A nanobody against a DUF982 domain-containing protein

Carboxylates are costly to take out of water, while hydrophobic side chains favor burial, and this site presents the two side by side. The target is a DUF982 domain-containing protein from Mesorhizobium, where a helix bearing acidic and aromatic residues lies beside a largely aliphatic strand. A nanobody bound here has to accommodate both kinds of chemistry.

Target sequence: MSVRTFESPVFVRASEDLILEIACLEDAFDFLDEWPKHQRGIVYETAKRACHRAFDGLIPLKVARDAFAGFARSVKILEDVATTMPWITARRSGETGGVAA

Starting nanobody: EVQLVESGGGLVKPGGSLRLSCAASGFLFPQYLTAWFRQAPGKEREFVSKIGLLGGTDYADSVKGRFTISRDNAKNSLYLQMNSLRAEDTAVYYCARLRVSLPPDYAIWGQGTLVTVSS

All structures and changes in binding described here are predicted, with nothing measured. Numbering is sequential along each chain and follows no antibody scheme.

In the starting model, Pro30 and Gln31 of CDR1 meet the target's strand at Leu18 and Glu21. CDR2 residues 53 to 56 form backbone hydrogen bonds to target Glu34, with the binder's Leu53 and Leu54 lying between strand and helix. CDR3 follows the helix with Arg99, Val100 and Ser101, and reaches target Met1 through Leu102 and Tyr106. Each variant is made from and compared with the reference, the highest-ranking design up to that point.

L53K, in CDR2, is predicted to improve binding. The leucine rests against target Leu20 and Asp30, its backbone bonded to Glu34. Lysine preserves all of this and adds a salt bridge to target Asp27. Its methylenes probably stand in for the leucine while its amine reaches the acid. This variant becomes the reference.

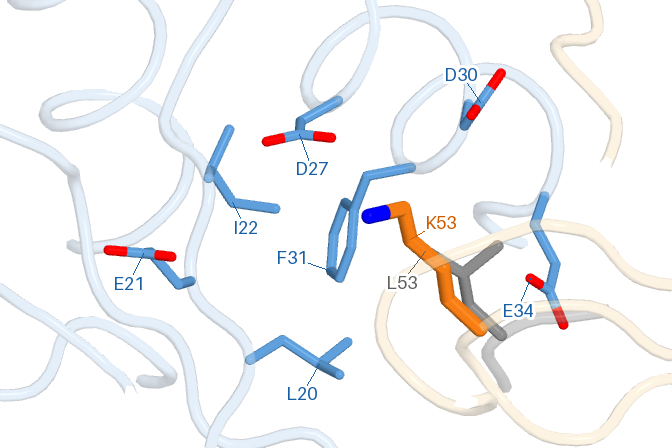
L53K, with the old side chain in gray, the new one in orange, and target residues including Leu20, Asp27, Asp30 and Glu34 in blue. Dashes in these pictures mark polar contacts in a single prediction; the text goes by what most predictions agree on, which may be fewer bonds.

L98I, in CDR3, ranks higher and is carried forward. Either isomer only grazes target Asp30, and the binder's Lys53 loses its contact with that residue, so the contacts do not explain the gain. The branching of isoleucine may influence how the loop sits.

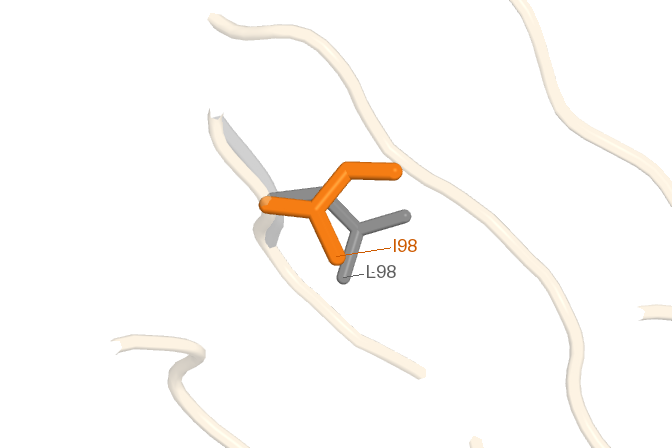
L98I, with no target residue near enough to be drawn.

R99K, at the next CDR3 position, is predicted to impair binding severely. Like arginine, the lysine lies against target Glu26 and forms salt bridges with Asp27 and Asp30, leaving no obvious lost contact to blame. Positive charge alone is apparently insufficient here, and the flat shape of the guanidinium group may matter.

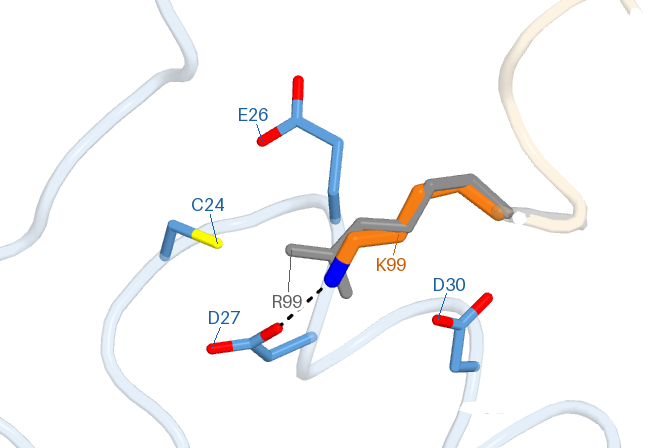
R99K beside target Cys24, Glu26, Asp27 and Asp30.

Combining G55K in CDR2 with R99Y in CDR3 gives a variant that ranks far lower. In the reference, the Gly55 backbone bonds to target Glu34 and Arg99 pairs with target Asp27 and Asp30. The variant cannot be placed reliably on the target, so there are no new contacts to interpret, and this pair alone cannot tell us which substitution is responsible.

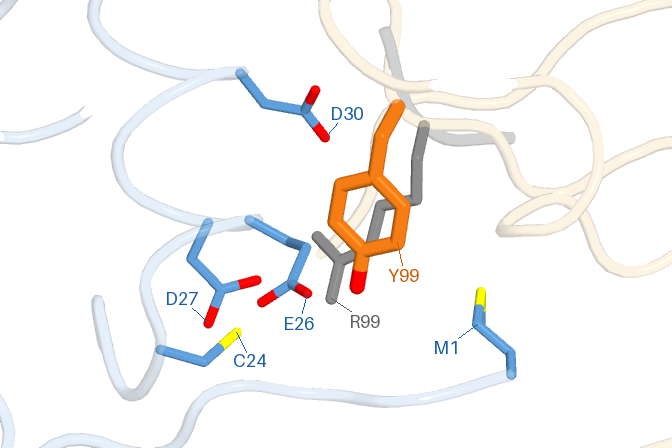
R99Y with target Met1, Cys24, Glu26, Asp27 and Asp30.

K53L with R99H also ranks far below the reference. Both positions lose their salt bridges: Leu53 lies against target Asp30, Phe31 and Glu34, and His99 hydrogen-bonds to Asp30. The nanobody shifts, and the CDR2 backbone lets go of Glu34. New contacts appear from binder Leu28 and Gln31 to Gly97 and Gly98 in the target's tail, and from binder Ser101 to target Asp33, but they evidently do not compensate.

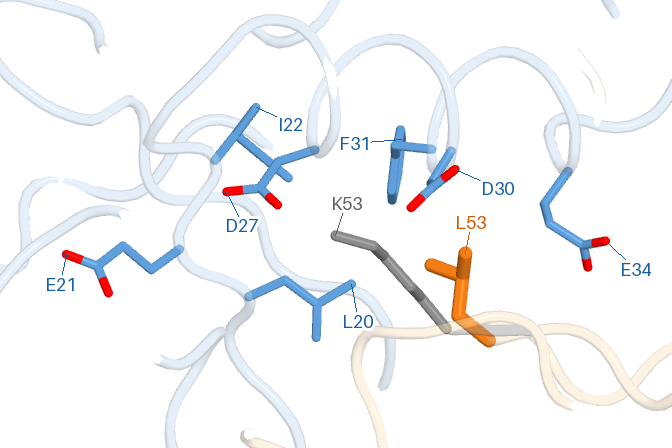
K53L among target residues including Leu20, Asp27, Asp30, Phe31 and Glu34.

For L54W in CDR2, the prediction is greatly impaired binding. The leucine nestles among target Ala14, Phe31, Glu34 and Trp35, whereas the tryptophan variant yields no trustworthy complex. The likely reading is that this mostly hydrophobic recess has room for a leucine but not for a rigid indole.

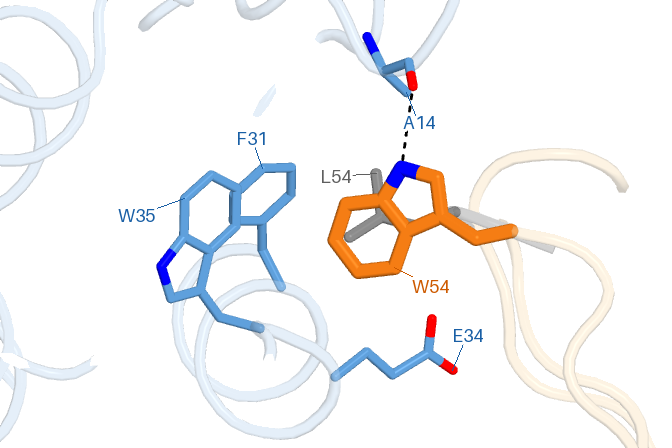
L54W with target Ala14, Phe31, Glu34 and Trp35.

Q31H, in CDR1, ranks lower. Glutamine hydrogen-bonds to the backbone of target Glu21, and histidine exchanges that bond for contact with Leu18 and Leu20. A flexible amide seems better suited to the exposed backbone of the strand than an imidazole ring.

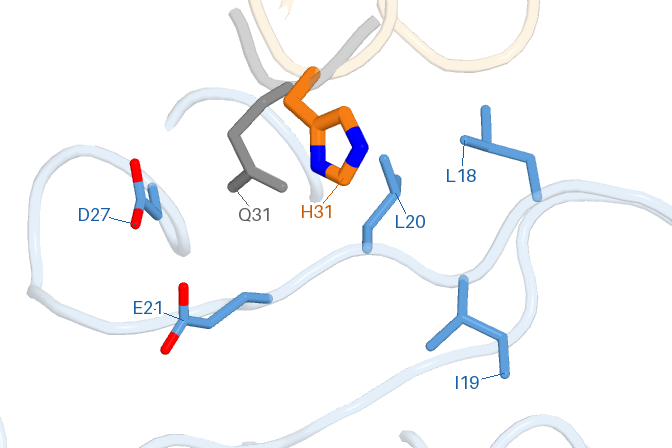
Q31H alongside target Leu18, Ile19, Leu20 and Glu21.

Together, K53Y and G55A are predicted to impair binding. The tyrosine spreads over target Leu20, Asp30, Phe31 and Glu34 and hydrogen-bonds to the helix backbone, but the salt bridge to Asp27 is gone. Ala55 only brushes Glu34, where glycine makes a backbone bond, and binder Leu102 leaves target Met1. Either substitution could be the costly one, but the broader contact does not offset the losses.

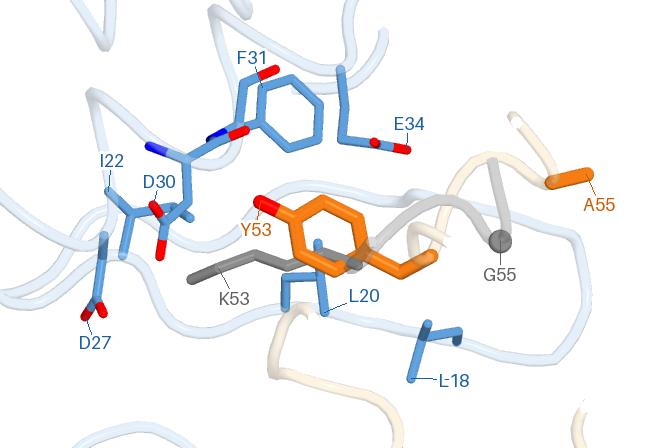
K53Y and G55A near target Leu20, Asp27, Asp30, Phe31 and Glu34.

With L102F in CDR3, the design ranks lower. The leucine touches Met1 at the target's amino terminus, while the phenyl ring settles against target Glu26 and Phe55. Gaining an aromatic neighbor is not enough, perhaps because the larger side chain fits the loop less comfortably.

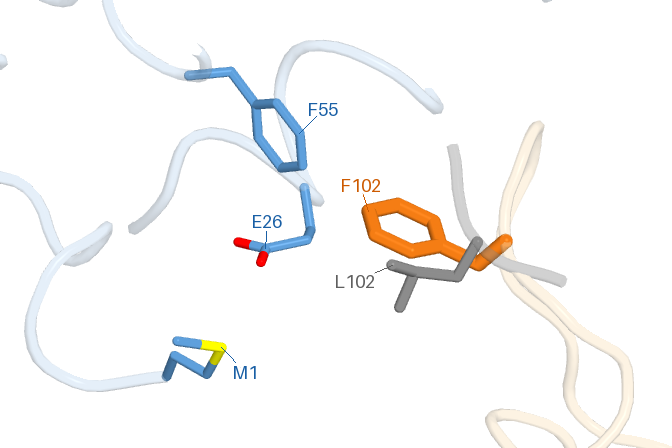
L102F with target Met1, Glu26 and Phe55.

Pairing K53H with P103M in CDR3 is predicted to impair binding. Histidine stays on target Leu20 and gains a hydrogen bond to Glu34, but gives up the Asp27 salt bridge. The binder also loses the Gly56 bond to Glu34, the Val100 contact with Phe29 and the Leu102 contact with Met1. Neither residue at 103 touches the target consistently, although removing a proline could loosen CDR3, so both substitutions remain suspect.

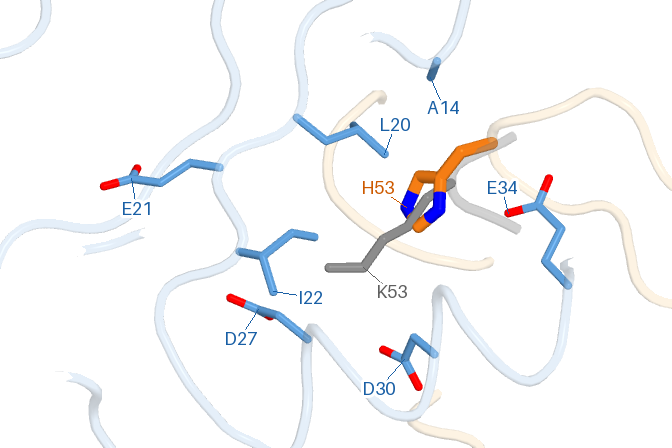
K53H with target residues including Leu20, Asp27, Asp30 and Glu34.

K53L with G56V leaves predicted binding essentially unchanged, and the reference stands. Leu53 contacts target Leu20, Asp30 and Phe31 but cannot pair with Asp27, and binder Leu102 again parts from Met1. Val56 keeps the backbone bond to target Glu34 and adds side-chain contact with it. Since leucine alone ranks below lysine at 53, the valine may be making up the difference.

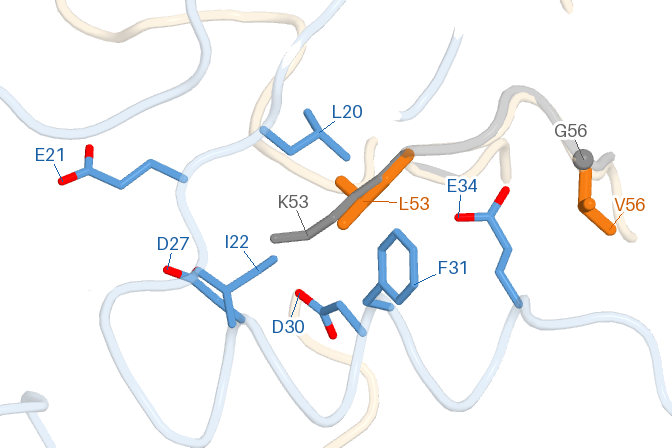
K53L and G56V near target Leu20, Asp27, Asp30, Phe31 and Glu34.

R99Y with A107G, both in CDR3, ranks higher and becomes the reference. Tyrosine retains the contact with target Glu26 while giving up the salt bridges to Asp27 and Asp30, and binder Lys53 now lies more closely against Asp27. Position 107 has no lasting target contact before or after. A flat ring may substitute for the guanidinium, or glycine may let the loop adjust, and the credit cannot be divided. That Tyr99 is acceptable here casts suspicion on G55K in the earlier pair, although that variant lacks Gly107.

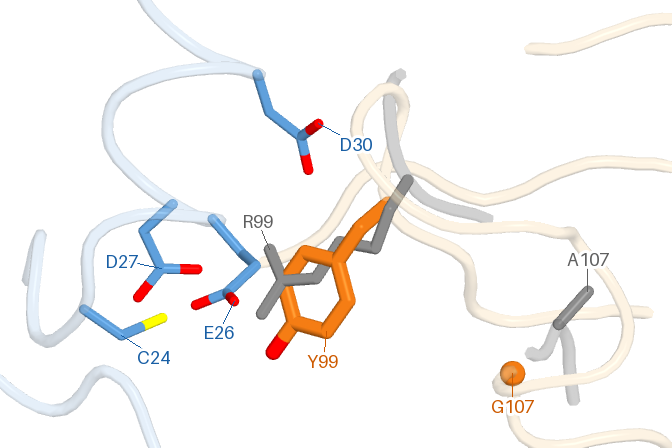
R99Y and A107G, shown with target Cys24, Glu26, Asp27 and Asp30.

Y99Q is predicted to impair binding sharply. The ring that rests on target Glu26 is removed, and no dependable binding geometry emerges for the glutamine variant. This fits a preference at 99 for a long side chain with a broad, flat end, which a small amide would not satisfy.

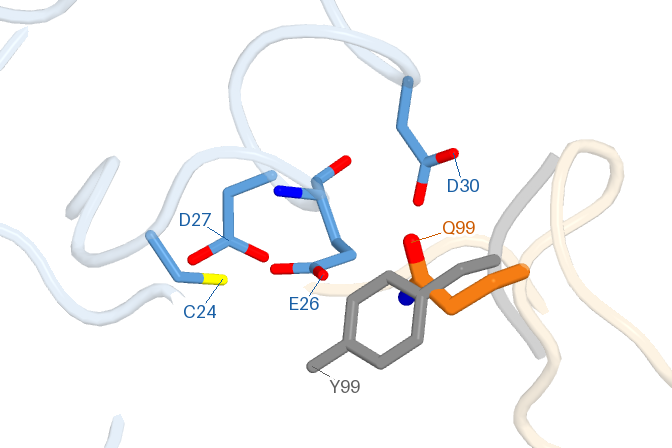
Y99Q laid onto the reference pose, with target Cys24, Glu26, Asp27 and Asp30.

A variant carrying G56E in CDR2 and S101R in CDR3 ranks far lower. Glu56 touches target Glu34 without the former backbone bond, while Arg101 contacts target Phe29 just as serine does. The nanobody moves, separating its Leu33 from target Asp30 and its Val100 from Phe29 and Asp33. Repulsion between the glutamates is plausible, but the bulk of the arginine could also contribute.

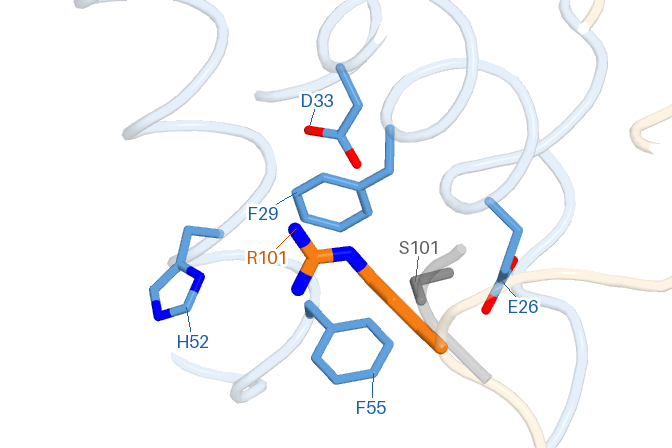
S101R with target Glu26, Phe29, Asp33, His52 and Phe55.

Y99K ranks far below the reference as well. With lysine in place of the ring against target Glu26, the modelled complex is too uncertain to read. Lysine has now fared badly as a replacement for both arginine and tyrosine, which suggests that shape counts for more than charge at 99, despite the acidic surroundings.

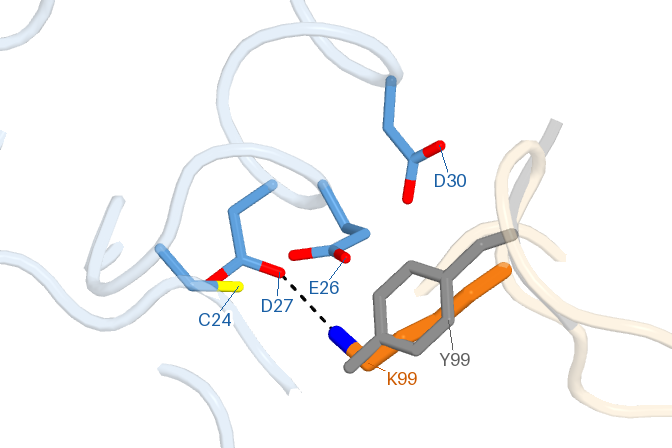
Y99K beside target Cys24, Glu26, Asp27 and Asp30.

F29I in CDR1 and G56K in CDR2 are jointly predicted to improve binding, and both enter the reference. Lys56 keeps the backbone bond to target Glu34 and lays its side chain against that residue, while binder Lys53 gains contact with target Ile22. A positive charge should suit this acidic spot, although Lys56 forms no salt bridge in the model. Binder residue 29 makes no persistent target contact in either form, but an indirect contribution cannot be excluded.

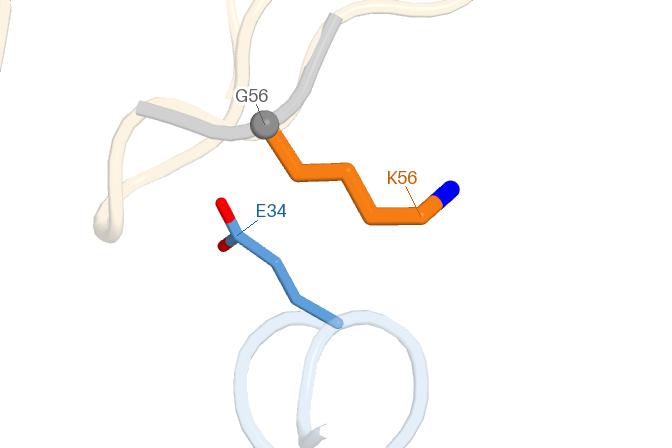
G56K next to target Glu34.

K53L combined with K56S ranks lower. Leu53 holds on to target Leu20 and the backbone bond to Glu34, but loses Ile22 and Asp27, salt bridge included. Ser56 preserves the contacts with Glu34 and even adds a hydrogen bond. The losses at 53 are the more visible explanation, though removing the charge at 56 may also count.

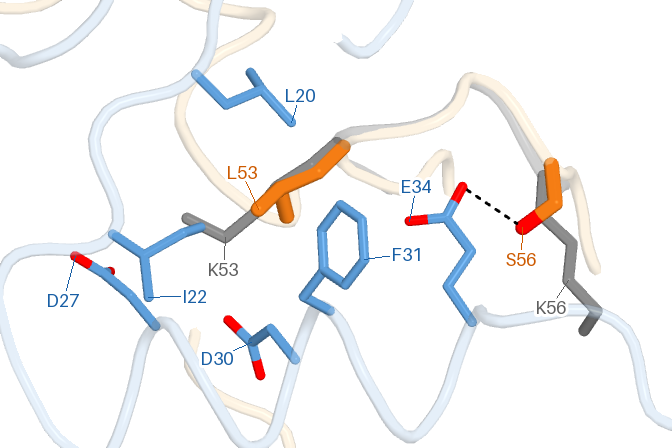
K53L and K56S with target Leu20, Ile22, Asp27 and Glu34.

L54F with I98V is predicted to impair binding greatly. In the reference, Leu54 fills the recess by target Phe31 and Trp35, and Ile98 only skims target Asp30. The variant has no reliable placement. By analogy with L54W, an ill-fitting aromatic ring is the likelier cause, but the valine is not tested separately.

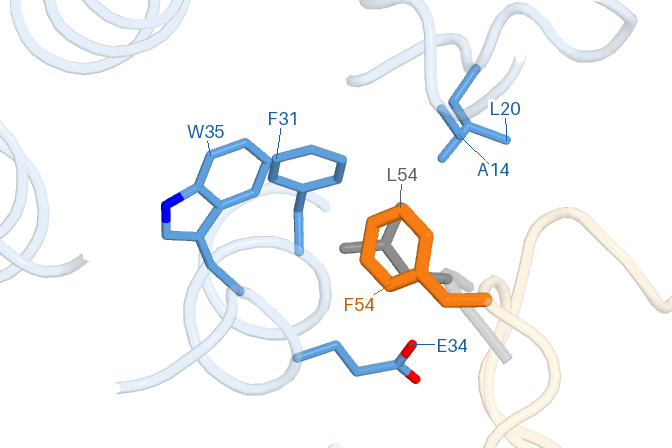
L54F among target Ala14, Leu20, Phe31, Glu34 and Trp35.

The best design overall carries F29I, L53K, G56K, L98I, R99Y and A107G. It ranks far higher than the starting nanobody, and its interface is predicted with confidence.

Final sequence: EVQLVESGGGLVKPGGSLRLSCAASGFLIPQYLTAWFRQAPGKEREFVSKIGKLGKTDYADSVKGRFTISRDNAKNSLYLQMNSLRAEDTAVYYCARIYVSLPPDYGIWGQGTLVTVSS

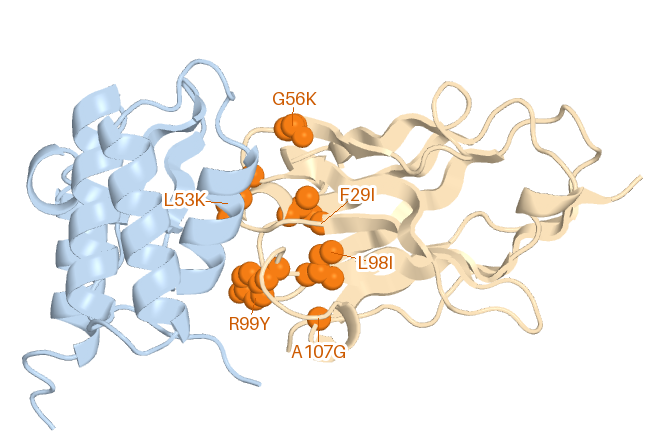
The whole final complex, with the target in pale blue, the binder in pale orange, and side chains that differ from the start as orange spheres.

Against this target, the predictions favor a CDR2 whose backbone holds target Glu34 through binder residues 53 to 56. Lysine is preferred at 53, where it crosses target Leu20 and Ile22 and pairs with Asp27, and leucine at 54, in the recess by Ala14, Phe31 and Trp35. Glycine is best retained at 55, while 56 accepts a side chain such as lysine that preserves the backbone bond. In CDR1, glutamine at 31 supplies hydrogen bonds to the backbone of the target's strand.

In CDR3, the predictions favor isoleucine at 98 and a long, flat-ended side chain at 99 against target Glu26: arginine serves, and tyrosine with Gly107 ranks higher. Binder Val100 and Ser101 cover the helix around target Phe29, and leucine is preferred to phenylalanine at 102. The changes to avoid are aromatic rings at 54, lysine or glutamine at 99 and histidine at 31. On the weaker evidence of paired substitutions, so are rings at 53, histidine at 99 and an acid at 56. Acidic as this surface is, positive charge is expected to help only where the side chain carrying it also fits.